# Reading the interface of a nanobody designed against YlbF

The target is the cell fate regulator YlbF (YheA/YmcA/DUF963 family) from Anaerobranca, or possibly one domain of it.

Target sequence: MNIYDKAYELAKSLKELPEYKEYQRLAEIIKKDSNTLEILLDFRKKNYEIQKMQLAGKTVDPKKIEEGKKLYEIIKLNKYANDFLAMEYRLGKIILDLQRILGESIKMEFPVEDITH

Starting nanobody sequence: QVQLQESGGGLVQAGGSLRLSCAASGTIDSIYVMGWYRQAPGKERELVAGIYFDGSTKYADSVKSRFTISRDNAKNTVYLQMNSLKPEDTAVYYCAALIFRYFAEQYWGQGTQVTVSS

Predicted structure:
């Protein structure tokens, strides 16, 4: 079995995850509720902007993080939004773990630092 | 919660080398990025180097080719190898960790002093 056959088997397994199926089901429900959808999109946009700054190594105003946490507590009171975010987090963790495993498997980077020292 | 312990700072002559270590403990399985920041007197804290969950790295332009960040996942420890040190590198060096979470806070170590004399 070649490497690409194994990759397709993994992709199939990902599609069969209960987390993925529930994520998709909840997404369809939320799309039909414009109020829930609007609040969820605002939450995700705010989180993305903070995450983007943090990943760039910039400091983020603690007030913005606290405002996001308060919004998160409000959103968690909505069952569908809460369950959707829980599934999104669990899927994200699975993808994070897979990327870590692959990243530790082989190194493709040419070590310029070793050459110049 | 994540706890970070730095070590390896000190006094060194210009052109010398130091290796910083940062050991992580606690709920470390969700760490997304670990890295090093530094703060010189009268300056803002700045990113020096970061290492991401997938092993990719990022460096400040001022330290490229001189500093190398690496990670030992078995020990949950990151290292900063600092070569060809300059007086301008003098600062308190902080280890930081970002966890995979909505509206995540960064976790910080207490800092370790690095002093580079001319």
């Amino acid at each position: 079995m070649n490497i690409y056959d194994k990759a397709y088997e993994l992709a199939k397994s990902l599609k069969e995850l209960p987390e993925y199926k529930e994520y998709q089901r909840l997404a369809e429900i939320i799309k039909k509720d414009s109020n829930t959808l609007e609040i969820l999109l605002d939450f995700r946009k705010k989180n993305y902007e903070i995450q983007k700054m943090q990943l760039a190594g910039k400091t983020v105003d603690p007030k913005k993080i606290e405002e996001g946490k308060k919004l998160y507590e409000i959103i968690k009171l909505n069952k569908y939004a809460n369950d959707f975010l829980a599934m999104e987090y669990r899927l994200g963790k699975i993808i994070l773990d897979l990327q870590r495993i692959l990243g530790e498997s082989i190194k493709m980077e040419f070590p310029v630092e070793d050459i110049t020292h | 919660q994540v706890q970070l312990q730095e070590s390896g700072g000190g006094l060194v002559q210009a052109g010398g080398s130091l290796r910083l270590s940062c050991a992580a403990s606690g709920t470390i399985d969700s760490i997304y990025v670990m890295g090093w920041y530094r703060q010189a007197p009268g300056k803002e804290r700045e990113l020096v180097a970061g290492i991401y969950f997938d092993g990719s790295t990022k460096y400040a332009d001022s330290v490229k080719s001189r500093f190398t960040i690496s990670r030992d996942n078995a020990k949950n420890t990151v290292y900063l190898q600092m070569n060809s040190l300059k007086p301008e590198d003098t600062a308190v060096y902080y280890c930081a960790a970002l966890i995979f979470r909505y509206f995540a806070e960064q976790y910080w170590g207490q800092g370790t002093q690095v002093t580079v004399s001319s």

The site is mostly helical. The binder's CDR3 places F100, Y102 and F103 against a surface that includes target F43, I50, Y72, L85, Y89 and L96. CDR1 lies near target K93, while CDR2 and the framework reach target L55 to G57 and Q99 to E104. All structures and binding outcomes here are computed, not measured.

Mutations always refer to the binder, and each design is compared with the baseline, meaning the best design so far.

## Design 1: Y52W

Y52W versus the baseline in predicted binding: a large advantage to the baseline. In CDR2, Y52 rests against target L55 and hydrogen bonds to its backbone. Tryptophan keeps the packing but loses the bond. The binder also shifts, pulling its Y32 off target L55 and L96, which suggests the larger ring does not fit the original arrangement.

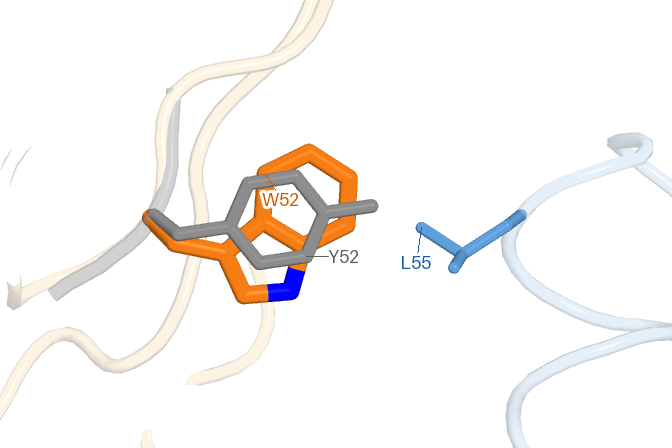
Y52W beside target L55, with the old binder laid onto the new pose, the old side chain in gray, the new one in orange and the target in blue. These views use one predicted model apiece and draw its polar contacts as dashes; the text goes by what most predictions agree on, which may be fewer bonds.

## Design 2: K58V+F100T

Following K58V+F100T, the binder is predicted to bind less tightly. CDR2 loses the hydrogen bond from K58 to the backbone of target A56, and the pose moves. Threonine also holds none of the packing that binder F100 makes with target Y89, G92, K93 and L96, probably because it is too short. Either loss could be responsible.

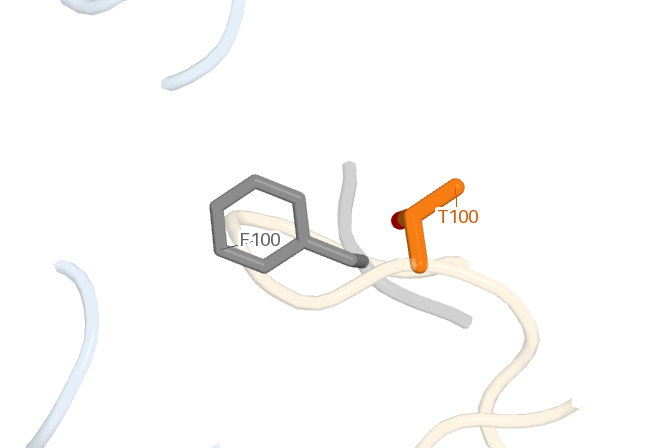
F100T, with the old binder laid onto the new pose and no target residue near enough to draw.

## Design 3: S30W

Once S30W is introduced, the nanobody becomes a far weaker binder in the prediction. S30 in CDR1 only grazes target Y89 and K93. The mutant has no reliable bound structure, so crowding by the bulky indole is plausible but unconfirmed.

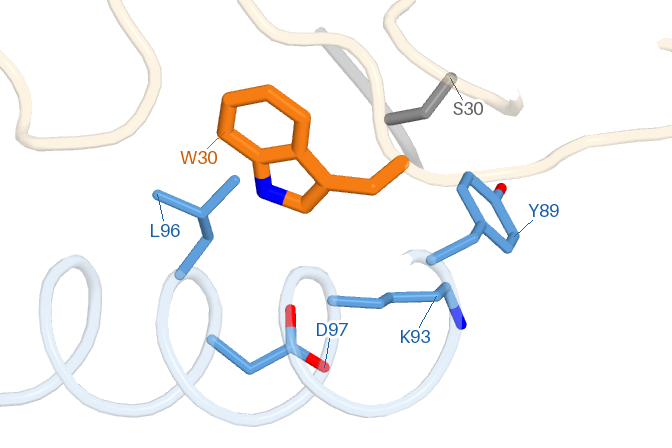
S30W with target Y89, K93, L96 and D97.

## Design 4: F103W+A104L

F103W+A104L versus the baseline: the baseline wins by a wide predicted margin. Binder F103 sits among target F43, K46, N47, I50 and G68, while the backbone of binder A104 bonds to target Q54. Both replacements add bulk and may overfill this region, though the mutant cannot be placed well enough to tell.

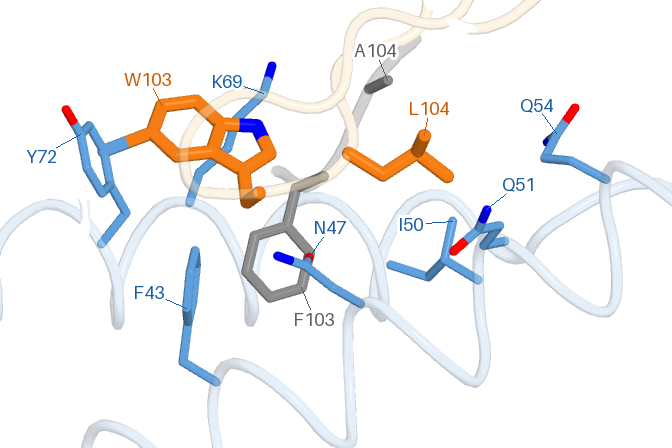
F103W+A104L among target F43, N47, I50, Q54 and Y72.

## Design 5: Y102V

Following Y102V, expect much looser binding. Binder Y102 lies against target F43, N47, Y72 and L85 and hydrogen bonds to target E88. Valine has neither the reach nor the hydroxyl, which may be why no dependable pose emerges.

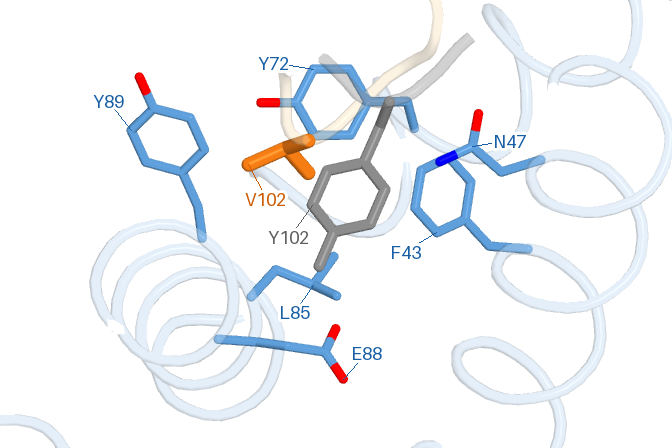
Y102V with target F43, Y72, L85 and E88.

## Design 6: Y102F

Once Y102F is introduced, predicted binding becomes far weaker. Only the hydroxyl is removed, yet the binder's placement turns uncertain. The ring alone appears insufficient, which points to the hydrogen bond with the carboxylate of target E88 as an anchor.

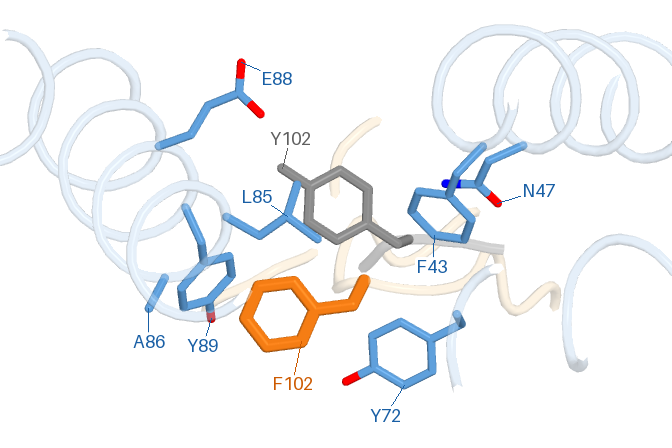
Y102F with target F43, Y72, L85, E88 and Y89.

## Design 7: L98E+F103V

L98E+F103V versus the baseline: a large predicted advantage to the baseline. In CDR3, L98E puts a charge where leucine leans on target Q54, and F103V removes the ring lying against target F43 and I50. Burying a charge or leaving a cavity could each be costly, but there is no trustworthy complex to inspect.

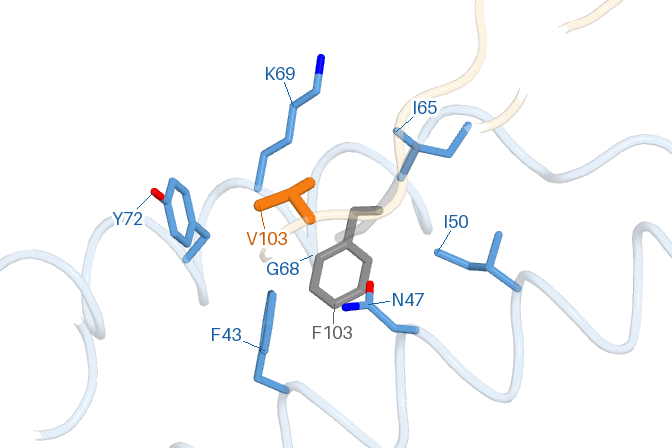
F103V with target F43, N47, I50 and G68.

## Design 8: A104S+E105K

Following A104S+E105K, the binder is expected to bind about as tightly as the baseline, which remains the starting sequence. Serine keeps the bond to target Q54, since it comes from the binder's backbone. The charge reversal removes the salt bridge to target K69, and a shifted pose trades CDR1 contacts for new ones around target L55. The bridge seems either dispensable or compensated.

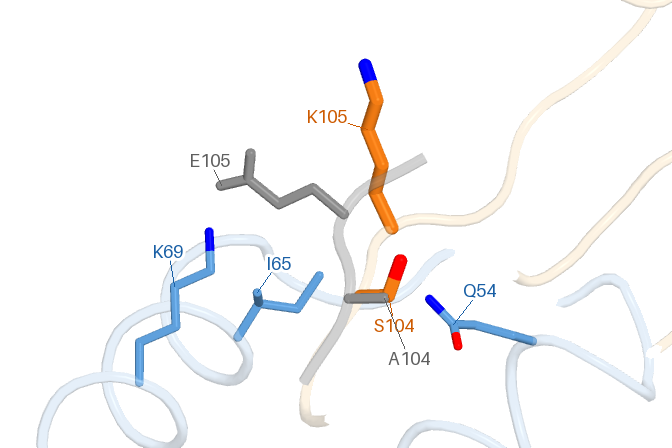
A104S+E105K with target Q54, I65 and K69.

## Design 9: R101D

Once R101D is introduced, the nanobody becomes a tighter predicted binder and the new baseline. Both residues at this CDR3 position merely brush target N47 and Y89, so contacts do not explain the gain. One possibility is that a negative charge better suits a site containing target K46, K69 and K93.

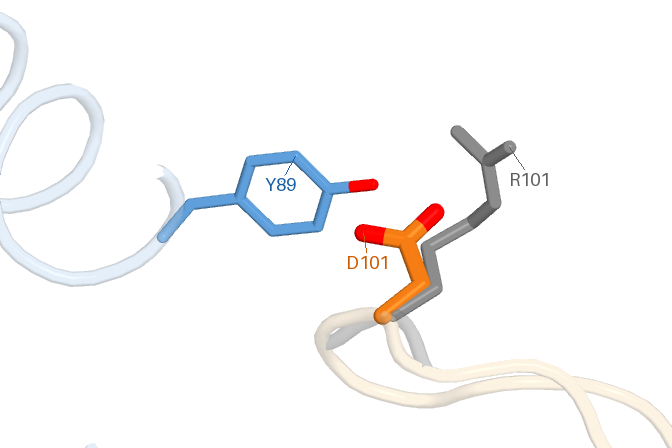
R101D beside target Y89.

## Design 10: D54G+I99L

D54G+I99L versus the baseline: predicted advantage to the variant, so both mutations join R101D. Binder position 54 in CDR2 stays at the fringe of target Q99 and G103, and position 99 in CDR3 makes no lasting target contact either way.

Elsewhere, binder Y37 settles against target L55 and A56 and bonds to the L55 backbone, while binder Y52 loses its bond there. Glycine's flexibility or leucine's different branching may let the loops sit better, but their effects cannot be separated.

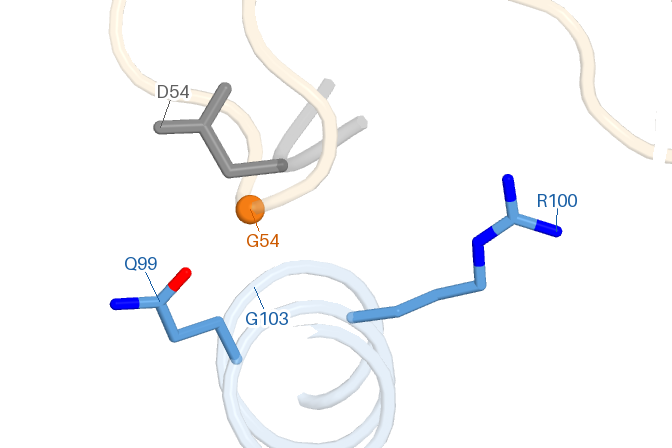
D54G near target Q99, R100 and G103.

## Design 11: Y32Q+F103H

Following Y32Q+F103H, the binder is predicted to bind far less tightly. Y32 in CDR1 rests on target L96, and binder F103 on target F43 and I50. More polar replacements probably suit these greasy partners poorly, although the new pose is too uncertain to read.

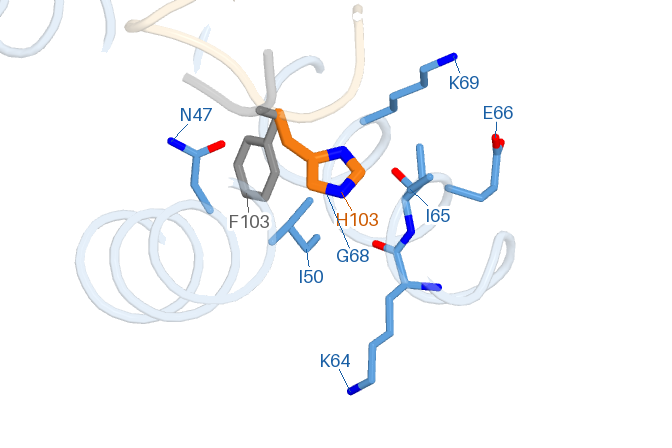
F103H with target N47, I50, I65 and G68.

## Design 12: G54I+Y102W

Once G54I+Y102W is introduced, modelled binding becomes much weaker. Isoleucine gains packing against target Q99, and tryptophan still contacts target F43, Y72 and L85, but the hydrogen bond to target E88 is gone. That agrees with Y102F, though losing the flexible glycine may also contribute.

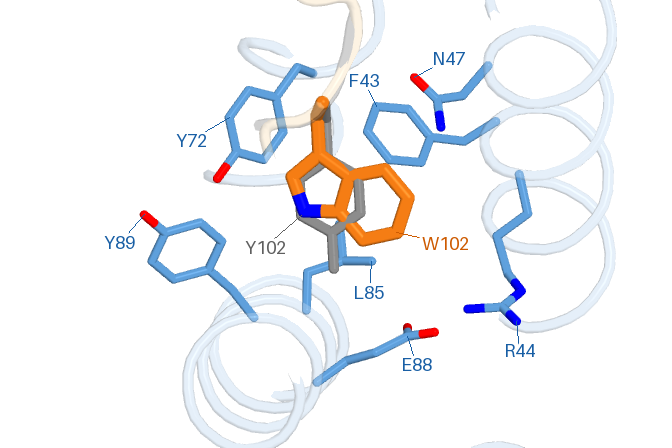
Y102W among target F43, N47, Y72, L85 and E88.

## Design 13: F100N

F100N versus the baseline: predicted advantage to the baseline. Phenylalanine spans target Y89, G92, K93 and L96, whereas asparagine holds only L96. A glycine leaves a hollow on a helix surface, and a flat hydrophobic ring probably covers it better than a small amide.

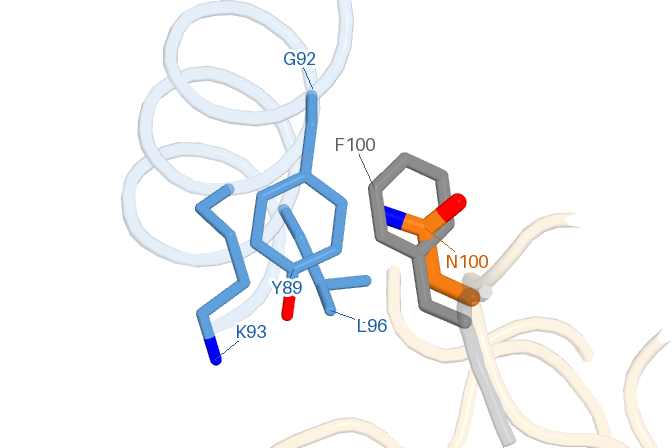
F100N with target Y89, G92, K93 and L96.

## Design 14: F53S+D101Y

Following F53S+D101Y, expect weaker binding. In CDR2, serine keeps contact with target L96 and trades packing on target R100 for a hydrogen bond to target Q99. The new tyrosine leans on target Y89, but CDR1 loses contacts with target K93 and L96. The additions apparently do not repay what is lost, which includes the aspartate favored in design 9.

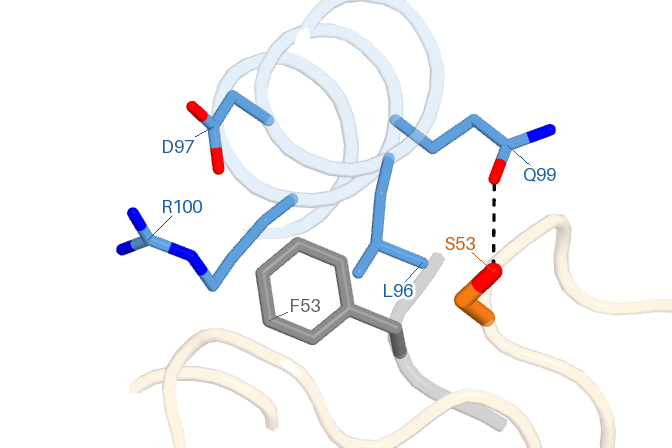
F53S with target L96, D97, Q99 and R100.

## Design 15: S30L+F53V

Once S30L+F53V is introduced, the nanobody becomes a tighter predicted binder, and both mutations are carried forward. Leucine packs against target K93, which serine hardly reaches, plausibly using the lysine's hydrocarbon stem. Valine preserves the contacts with target L96 and R100, so a ring seems unnecessary there. The backbone bond from binder D29 also moves from target K93 to R100. Neither mutation can be credited alone.

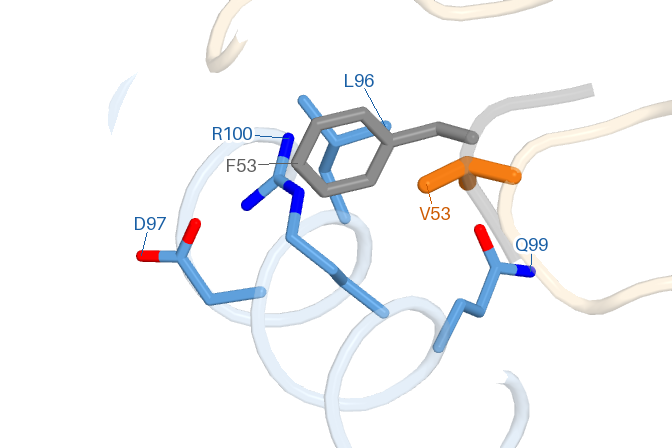
F53V with target L96, D97, Q99 and R100.

## Design 16: I31V+Y32S

I31V+Y32S versus the baseline: roughly a tie in predicted binding, so the baseline stays. By now both CDR1 residues only skim the surface around target L96, as do their smaller replacements. There is presumably little packing to lose.

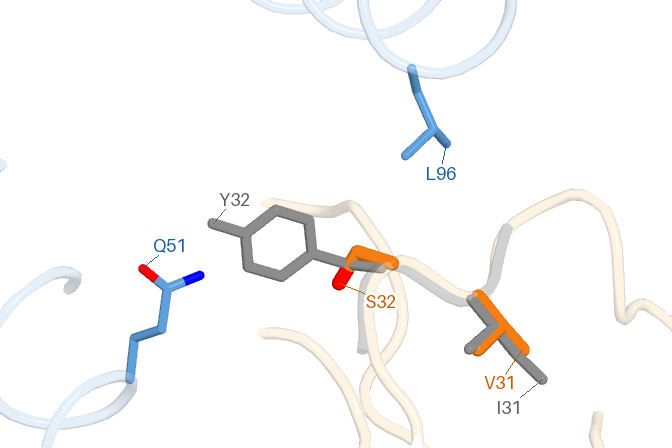
I31V+Y32S near target Q51 and L96.

## Design 17: Y102I+A104F

Following Y102I+A104F, the binder is expected to bind much less tightly. Isoleucine still touches target F43 and Y72, but lacks the baseline tyrosine's hydrogen bonds to target E88 and the L85 backbone. Phenylalanine reaches target Q51, and the shifted pose adds a salt bridge from binder D29 to target K93. These gains seem unable to replace the tyrosine, and the added bulk may itself hurt.

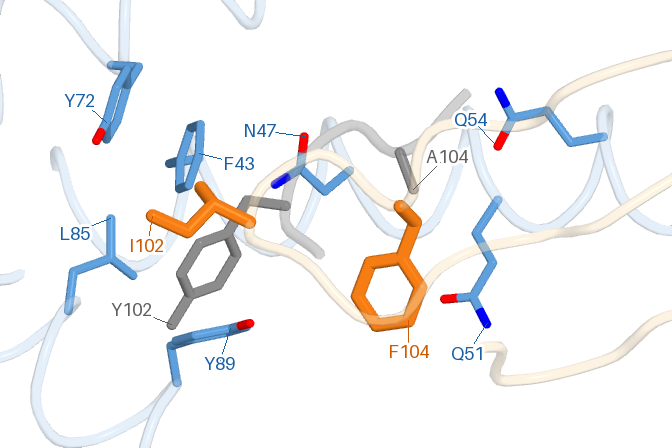
Y102I+A104F with target F43, N47, Q51, Y72 and L85.

## Design 18: Y52I+Y102L

Once Y52I+Y102L is introduced, predicted binding becomes far weaker, with no convincing pose. Binder Y52 has only slight contact with target L55 in this baseline, whereas binder Y102 is both packed and hydrogen bonded. Earlier results make Y102L the likelier cause, without excluding Y52I.

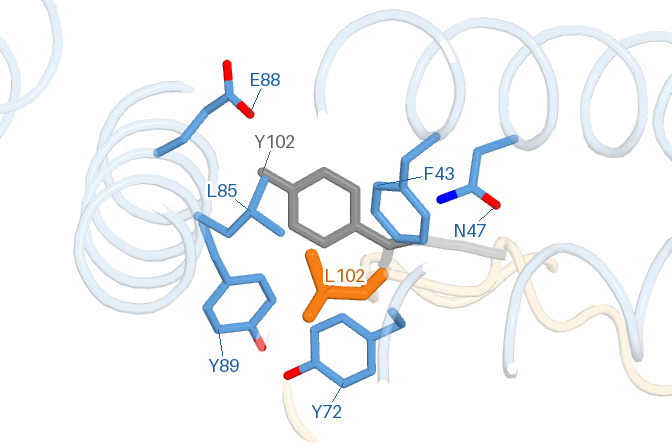
Y102L with target F43, Y72, L85 and E88.

## What this target wants from a binder

The best overall is design 15, carrying S30L+F53V+D54G+I99L+R101D. Its interface is modelled with confidence, and it is predicted to bind far better than the start.

Final sequence: QVQLQESGGGLVQAGGSLRLSCAASGTIDLIYVMGWYRQAPGKERELVAGIYVGGSTKYADSVKSRFTISRDNAKNTVYLQMNSLKPEDTAVYYCAALLFDYFAEQYWGQGTQVTVSS

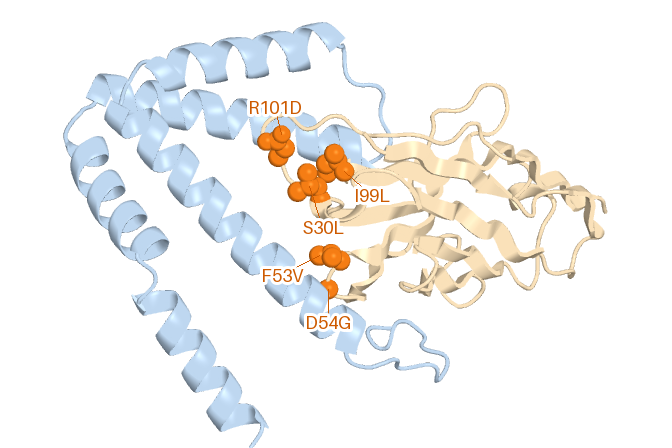
The final complex, with the target in pale blue, the binder in pale orange and the side chains that differ from the start as orange spheres.

The predictions favor keeping the aromatic core of CDR3. Binder position 102 wants tyrosine, with its ring against target F43, Y72 and L85 and its hydroxyl on target E88. Binder position 100 favors phenylalanine over small polar residues for covering target G92. Phenylalanine also looks best at binder position 103, though its replacements are tested only alongside other mutations.

The predicted gains come from around that core: aspartate at binder position 101, leucine at 30 paired with valine at 53, and glycine at 54 paired with leucine at 99. The pairs I31V+Y32S and A104S+E105K make little difference. The predictions argue against tryptophan at binder positions 30 and 52, and against giving up a core ring or the tyrosine's hydroxyl in exchange for extra contacts at the edge.